Substitutions in a helical minibinder against a Halomonas Lcl domain protein

The site on this Lcl C-terminal domain-containing protein from Halomonas mixes aromatic rings with acidic, basic and neutral polar groups, spread over helices, strands and loops. A binder must fit this uneven surface while compensating for the water it strips from polar atoms. The starting design is a 68-residue minibinder with two helices.

Target sequence: MTSLRPALLLLALAAPMALGSETERFRFPVAGLVVDSAEELVWQRCSLGQAFVEGRCEGEAADVTLAEAETYAEAQSSRDCPWRLPRFFEMRSLMREDNRADVAIDTTAFPDTPRGWYWNQASAGGHSQQDCFVDFAGNGRTRCNMAGEFHVRLVMEQQETTGACRAPGNDR

Starting binder sequence: MSKEEILLAEKNIDRDMKTLMRKLKAEMEDIAKNGASEKSMKPIRWLLDIMEELIEMYIRLKKAQAKQ

Predicted starting complex, target first:
């Protein structure tokens, strides 16, 4: 009797999160990660340079080159936890037009999100003409065809192994 | 841009455009069933704004390709 009850609870947590509140897009089953039910993604909760500590993203978010961002994503990636830079639509989907905070993102899900541009997955450095970028400052904005050093938030596809994945600095 | 970089960029834009089109079709099906309203039009406007951004990315890519 007792061994079946934990399995049922696990299935309830894994199964139709869409049956929760109509609006619960973001869930937090693992410290430092955000499960995005709307896009079937898992985000790192903090930006590169920050660490998730007791519900906050402590430290300053780094501004890095695209090559540095890609190297970081690759270094964090594994077969079971395939971290990557987001595509433009994925990052753009985090922008909230009706947010009243200083940044146009869900600050419960993504606390201490810095102002400034974020890298997307791109084919060439800051000279790629296919790239548009997101800045969550104020009401949020997008701009295309920019060069610079930007912030990084990693993402991966939601997978069965998500529960074993850890944010940098939170793996023990 | 190299030919390999252009090809990768095309694949990324294509994947995002297909995702956008699926979401837009789902919203249009809801409107067909339930009628248009201000509530039901808001997601459409949001998706169209993002589509304009993706189209700009595509045009820039094709201009870069034409220089090859």
């Amino acid at each position: 009797m007792t061994s079946l009850r934990p399995a049922l609870l696990l299935l309830a947590l894994a199964a139709p999160m869409a049956l929760g509140s109509e609006t619960e897009r973001f869930r937090f089953p693992v410290a430092g990660l955000v499960v995005d039910s709307a896009e079937e993604l898992v985000w790192q909760r903090c930006s590169l340079g920050q660490a998730f500590v007791e519900g906050r993203c402590e430290g300053e978010a780094a501004d890095v080159t695209l090559a540095e961002a890609e190297t970081y994503a690759e270094a964090q990636s594994s077969r079971d936890c395939p971290w990557r830079l987001p595509r433009f639509f994925e990052m753009r989907s985090l922008m909230r037009e009706d947010n009243r905070a200083d940044v146009a993102i869900d600050t419960t899900a993504f606390p201490d999100t810095p102002r400034g541009w974020y890298w997307n997955q791109a084919s060439a450095g800051g000279h790629s003409q296919q790239d548009c970028f997101v800045d969550f400052a104020g009401n949020g904005r997008t701009r295309c065809n920019m060069a610079g050093e930007f912030h990084v938030r990693l993402v991966m596809e939601q997978q069965e192994t998500t529960g074993a994945c850890r944010a940098p600095g939170n793996d023990r | 841009m190299s030919k390999e970089e252009i090809l990768l960029a095309e694949k990324n834009i294509d994947r995002d455009m297909k995702t956008l089109m699926r979401k837009l079709k789902a919203e249009m099906e809801d409107i067909a069933k339930n009628g248009a309203s201000e509530k039901s039009m808001k997601p459409i406007r949001w998706l169209l704004d993002i589509m304009e951004e993706l189209i700009e990315m595509y045009i820039r890519l094709k201009k870069a390709q034409a220089k090859q």

All structures and outcomes here are computed, not measured, and real binding may differ. Each mutant is made from and compared with the baseline, the best design up to that point.

The first mutant, p.Asp16Tyr in helix 1, comes out behind the start in the prediction. Binder Asp16 forms a salt bridge with target Arg87 and rests against target Phe89. With tyrosine, the binder cannot be placed reliably, plausibly because a bulky neutral ring cannot replace the charge pair.

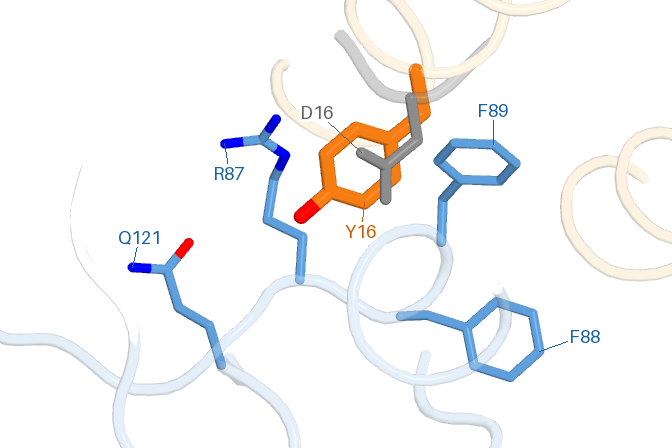
Close-up of p.Asp16Tyr laid onto the earlier pose, with the old side chain gray, the new one orange, and target Arg87, Phe88, Phe89 and Gln121 blue. Each close-up shows one of several predicted models, with close polar atoms joined by dashes; the text goes by what most predictions agree on, which may be fewer bonds.

In helix 2, p.Arg60Asn gives a large predicted gain and becomes the baseline. The arginine lies against target Asn145, whereas the asparagine hydrogen-bonds to that residue and contacts target Gln130. A short neutral amide seems to suit these loop amides better than a long cation does.

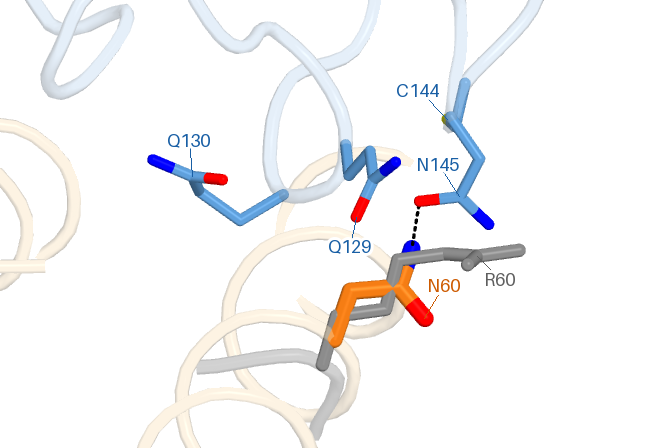
The p.Arg60Asn substitution beside target Gln129, Gln130, Cys144 and Asn145.

Together, p.Met1Leu and p.Glu5Arg are predicted to bind better, and both are carried forward. At the binder's N terminus, leucine keeps methionine's contact with target Ala124 but not with Gln130. In helix 1, Arg5 also stays against Ala124 and adds a salt bridge to target Glu70. The charge reversal is an appealing explanation, though this pair does not separate the contributions.

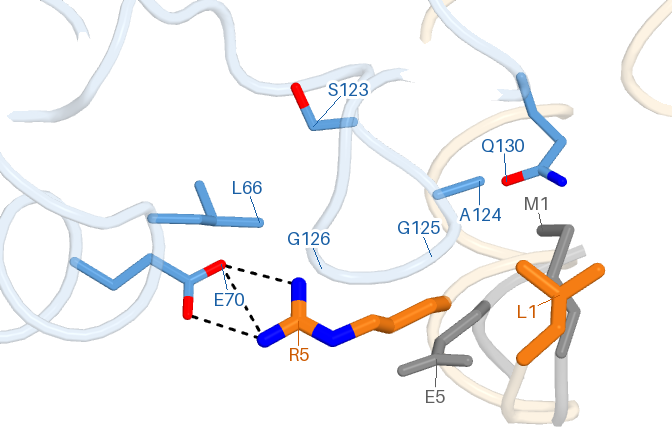
The p.Glu5Arg and p.Met1Leu substitutions with target Glu70, Ala124 and Gln130.

A large predicted loss follows p.Ile50Glu in helix 2. Binder Ile50 sits against target Phe89 and Arg92, and the mutant has no dependable docking geometry. Although glutamate could in principle pair with the arginine, burying its charge beside an aromatic ring probably costs too much.

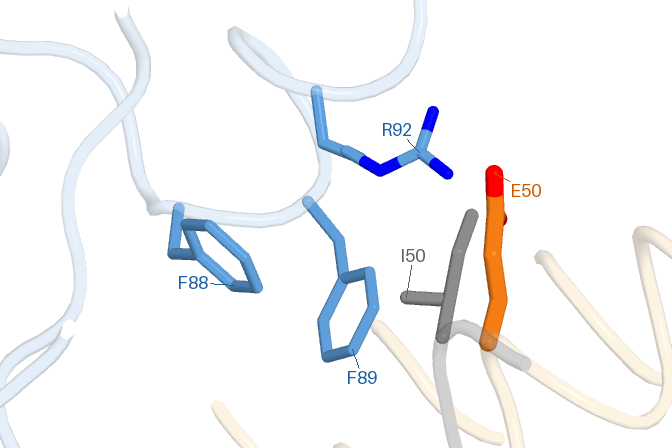
The p.Ile50Glu substitution with target Phe88, Phe89 and Arg92.

The mutant combining p.Leu1Met and p.Ile50Thr is far inferior by the score. In the baseline, Leu1 touches target Ala124 and Ile50 meets target Phe89 and Arg92; the mutant's placement is uncertain. Threonine retains isoleucine's branching but is smaller and polar, which may spoil the packing, although the return to methionine could contribute.

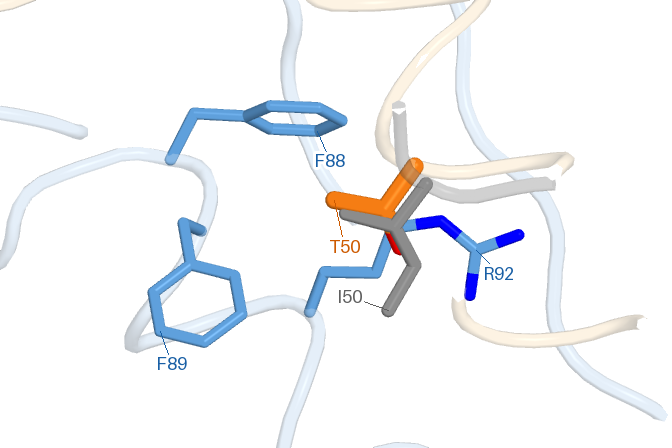
The p.Ile50Thr substitution beside target Phe88, Phe89 and Arg92.

Pairing p.Asp16Lys with p.Met57Ala puts the design far behind in the prediction. Baseline Asp16 pairs with target Arg87 and hydrogen-bonds to the backbone of Phe88 and Phe89, while Met57 in helix 2 lies against target Phe88 and Cys132. No trustworthy complex emerges. Charge repulsion from lysine and a gap left by alanine are both plausible causes.

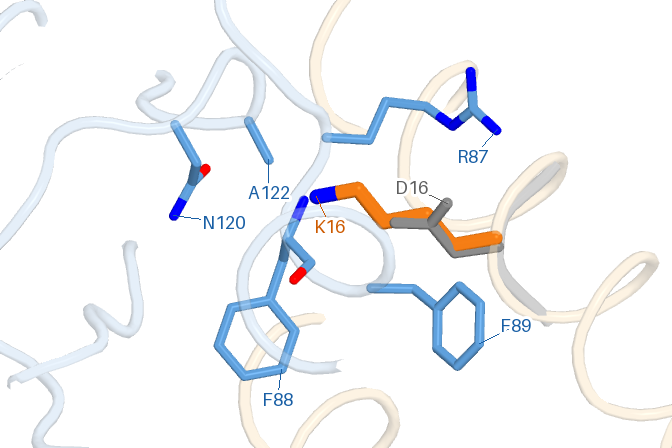
The p.Asp16Lys substitution laid onto the earlier pose, with target Arg87, Phe88 and Phe89.

With p.Asn12Trp and p.Lys39Val, the design is predicted to bind far worse. Asn12 in helix 1 touches target Arg87 and hydrogen-bonds to Gln121, whereas Lys39 in helix 2 has no consistent target partner. The mutant's orientation is unresolved. Crowding by tryptophan is a reasonable suspicion, but valine is also a poor helix former.

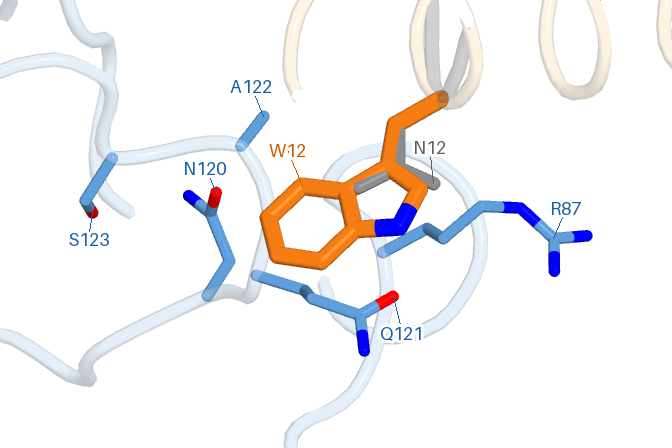
The p.Asn12Trp substitution laid onto the earlier pose, with target Arg87, Gln121 and Ala122.

The substitution p.Ile50Val is inferior by the score. Valine still reaches target Phe89 and Arg92, but binder Thr19 loses contact with Phe89, and binder Leu54 with target Phe88. Removing a single carbon appears to loosen the fit of both helices around the aromatic pair.

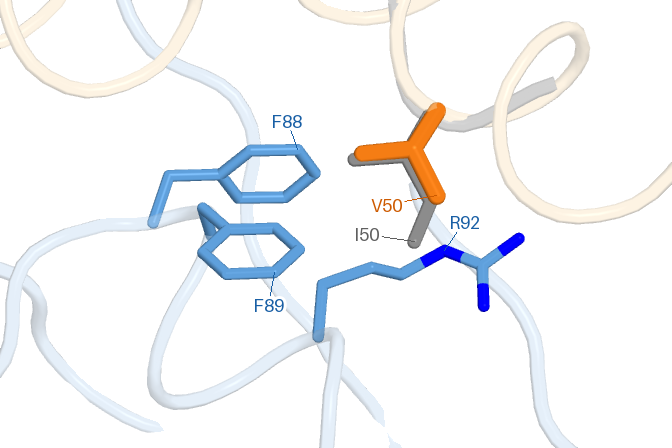
The p.Ile50Val substitution with target Phe88, Phe89 and Arg92.

In helix 1, p.Arg5Tyr brings a large predicted loss. The salt bridge to target Glu70 disappears, and tyrosine lies along target Ala122, Ser123, Ala124, His127 and Gln130, hydrogen-bonding to the His127 backbone. Binder Leu1 moves from Ala124 to His127. Broader contact with this loop apparently does not make up for the charge pair.

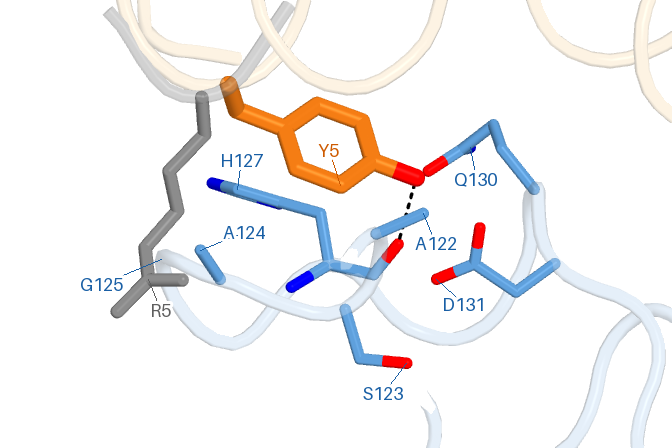
The p.Arg5Tyr substitution with target Ala122, Ser123, Ala124, His127 and Gln130.

The combination of p.Arg15Asp and p.Asn60Thr comes out behind in the prediction. Arg15 in helix 1 sits near the like charge of target Arg87 but forms a salt bridge with target Glu157. Aspartate keeps the Arg87 contact and forfeits the bridge. Binder Asn60 only grazes target Gln130, Cys144 and Asn145 in this baseline, and threonine settles against Gln130. Either substitution could be responsible.

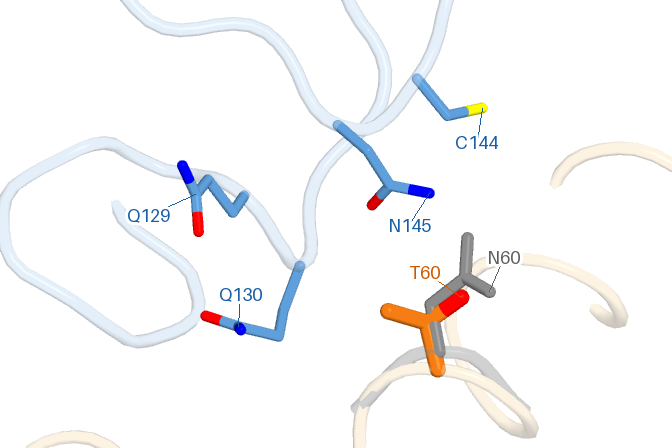
The p.Asn60Thr substitution beside target Gln130, Cys144 and Asn145.

In helix 2, p.Asp49Pro leaves the prediction about level and is not adopted. Aspartate lies near the like charge of target Glu97; proline just brushes target Arg92, and binder Asn60 gains contact with target Gln129. Relief of repulsion may offset the usual cost of proline in a helix.

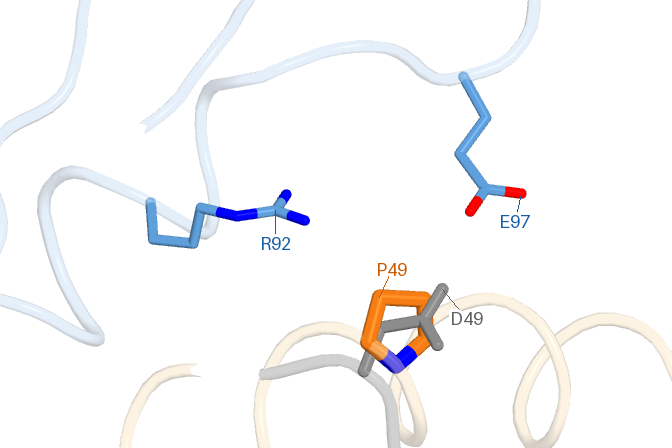
The p.Asp49Pro substitution with target Arg92 and Glu97.

The p.Ile50Leu mutant is predicted to bind far worse. Isoleucine's fit against target Phe89 and Arg92 gives way to an ill-defined complex. Leucine has the same size and similar hydrophobicity but branches farther from the backbone, so this position seems to select for shape as well as nonpolar character.

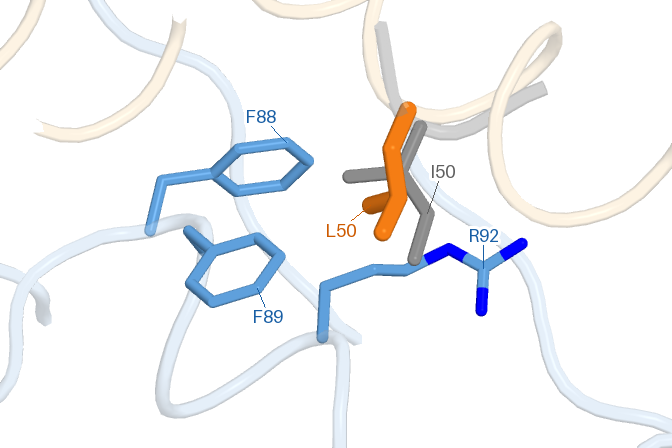
The p.Ile50Leu substitution beside target Phe88, Phe89 and Arg92.

Toward the end of helix 2, p.Leu61Arg is a predicted loss. Leucine makes only glancing contact with target Ala124 and Gln130, while arginine meets target Ser123 and forms a salt bridge with Asp131. These apparently favorable contacts do not explain the result.

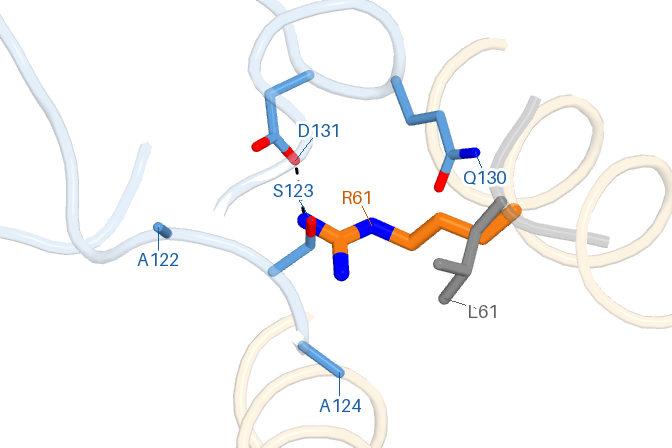
The p.Leu61Arg substitution with target Ser123, Ala124, Gln130 and Asp131.

By the score, p.Arg5Gln is inferior to the baseline. Glutamine stays against target Ala124, and binder Ala9 picks up target Ser123, but the salt bridge to Glu70 is gone. Since a flexible polar replacement falls short, arginine's charge or reach probably matters here.

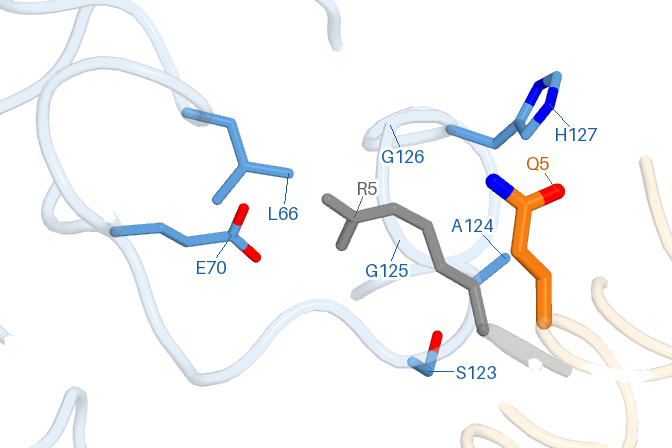
The p.Arg5Gln substitution with target Glu70, Ser123 and Ala124.

The mutant carrying p.Asn12Tyr and p.Trp46Arg falls far behind in the prediction. Baseline Asn12 engages target Arg87 and Gln121, and Trp46 in helix 2 spans target Phe89, Ser93 and Glu97. The new arrangement is too uncertain to assign contacts. A ring may fit poorly at binder position 12, or arginine may be unwelcome at 46.

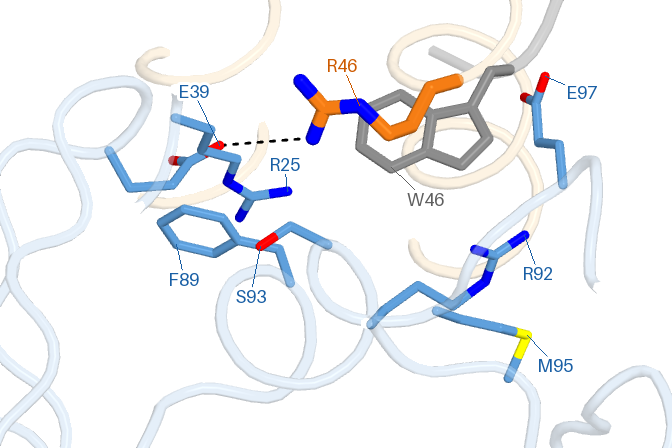
The p.Trp46Arg substitution with target Arg25, Phe89, Ser93 and Glu97.

Introducing p.Arg5Trp with p.Leu20Phe, both in helix 1, produces a large predicted loss. Tryptophan trades target Glu70 and Ala124 for Gly125 and His127, while phenylalanine, like leucine, contacts target Phe89. The whole binder shifts: its Glu53 loses the salt bridge to target Arg92, its Leu54 leaves Phe88, and its Ala64 leaves Gln130. Binder Glu53 now touches target Cys132, and binder Glu56 hydrogen-bonds to Asn145, but these do not compensate. Either ring could drive the displacement.

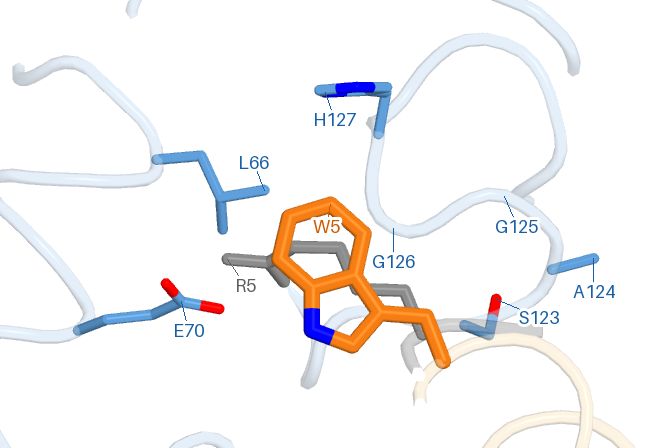
The p.Arg5Trp substitution with target Glu70, Ala124, Gly125 and His127.

The prediction is essentially unchanged by p.Trp46Lys, so tryptophan stays. Lysine gives up target Phe89, retains Ser93 and Glu97, and hydrogen-bonds to the backbone of Ser93 and Met95, though it approaches the like charge of target Arg25. Binder Lys42 gains contact with Glu97 and a salt bridge to target Asp98. Polar interactions seem able to stand in for aromatic packing here.

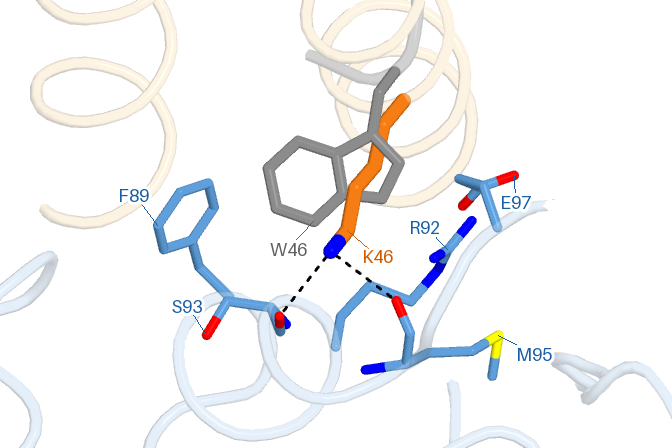
The p.Trp46Lys substitution with target Phe89, Ser93, Met95 and Glu97.

In helix 1, p.Leu20Val is superior by the score and joins the baseline. Both side chains rest on target Phe89, so the contacts alone do not account for the predicted gain. The smaller valine may let the helix sit more comfortably against the ring.

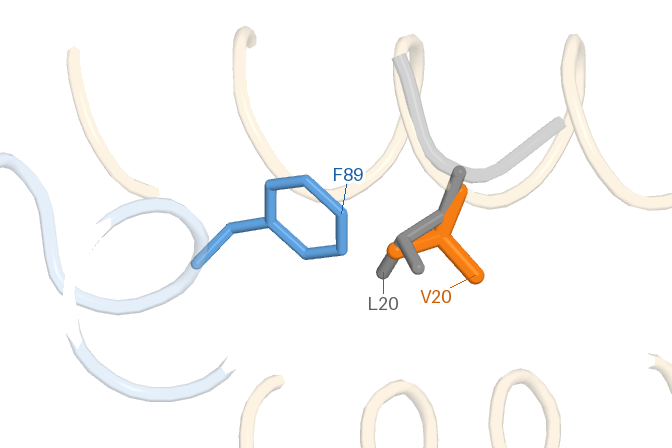
The p.Leu20Val substitution beside target Phe89.

On that baseline, p.Asp16Ser is predicted to bind far worse. Aspartate supplies the salt bridge to target Arg87 and a hydrogen bond to the Phe89 backbone, and with serine no reliable placement is found. A short neutral hydroxyl presumably cannot fill both roles of the carboxylate.

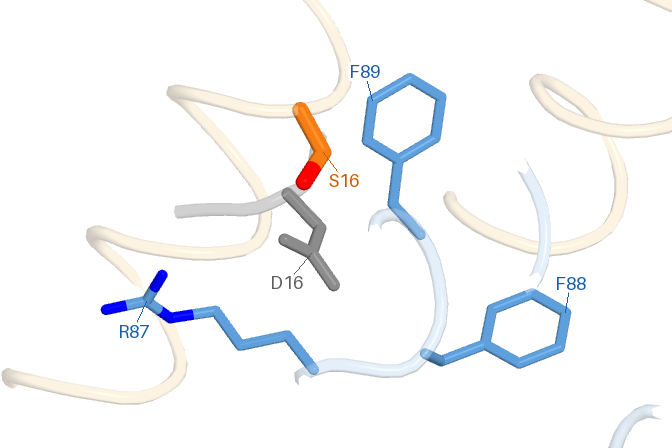
The p.Asp16Ser substitution with target Arg87, Phe88 and Phe89.

The best design overall carries p.Met1Leu, p.Glu5Arg, p.Leu20Val and p.Arg60Asn. It comes out far ahead of the start in the prediction, and its interface is modelled with confidence.

Final binder sequence: LSKERILLAEKNIDRDMKTVMRKLKAEMEDIAKNGASEKSMKPIRWLLDIMEELIEMYINLKKAQAKQ

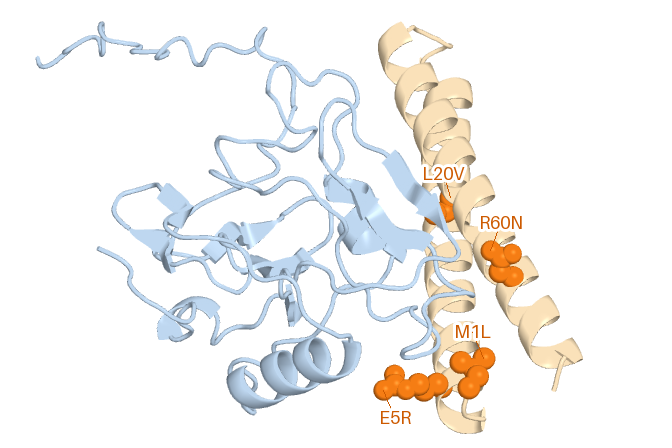
The whole final complex, with the target pale blue, the binder pale orange, and side chains that differ from the start as orange spheres.

The predictions favor a closely fitted, largely nonpolar surface over target Phe88 and Phe89. Binder Thr19, Val20, Trp46 and Ile50 gather around Phe89, while Leu54 and Met57 cover Phe88. Position 50 prefers isoleucine, even over valine or leucine, and position 20 prefers valine to leucine. Beside this patch, binder position 16 favors aspartate, which engages both target Arg87 and the adjacent backbone.

Farther out, the predictions favor arginine at binder position 5, facing target Glu70, and a short amide at 60, near target Gln130 and Asn145. The modelled interface also pairs binder Arg15, Lys23 and Glu53 with target Glu157, Glu39 and Arg92, respectively, although no mutant isolates those bridges. Lysine at binder position 46 and proline at 49 are each tolerated without predicted benefit. The substitutions to avoid are those that remove the charge at 5 or 16, alter the shape or polarity at 50, or put arginine at 61. Aromatic rings at 12 are also suspect, though they appear only alongside other substitutions.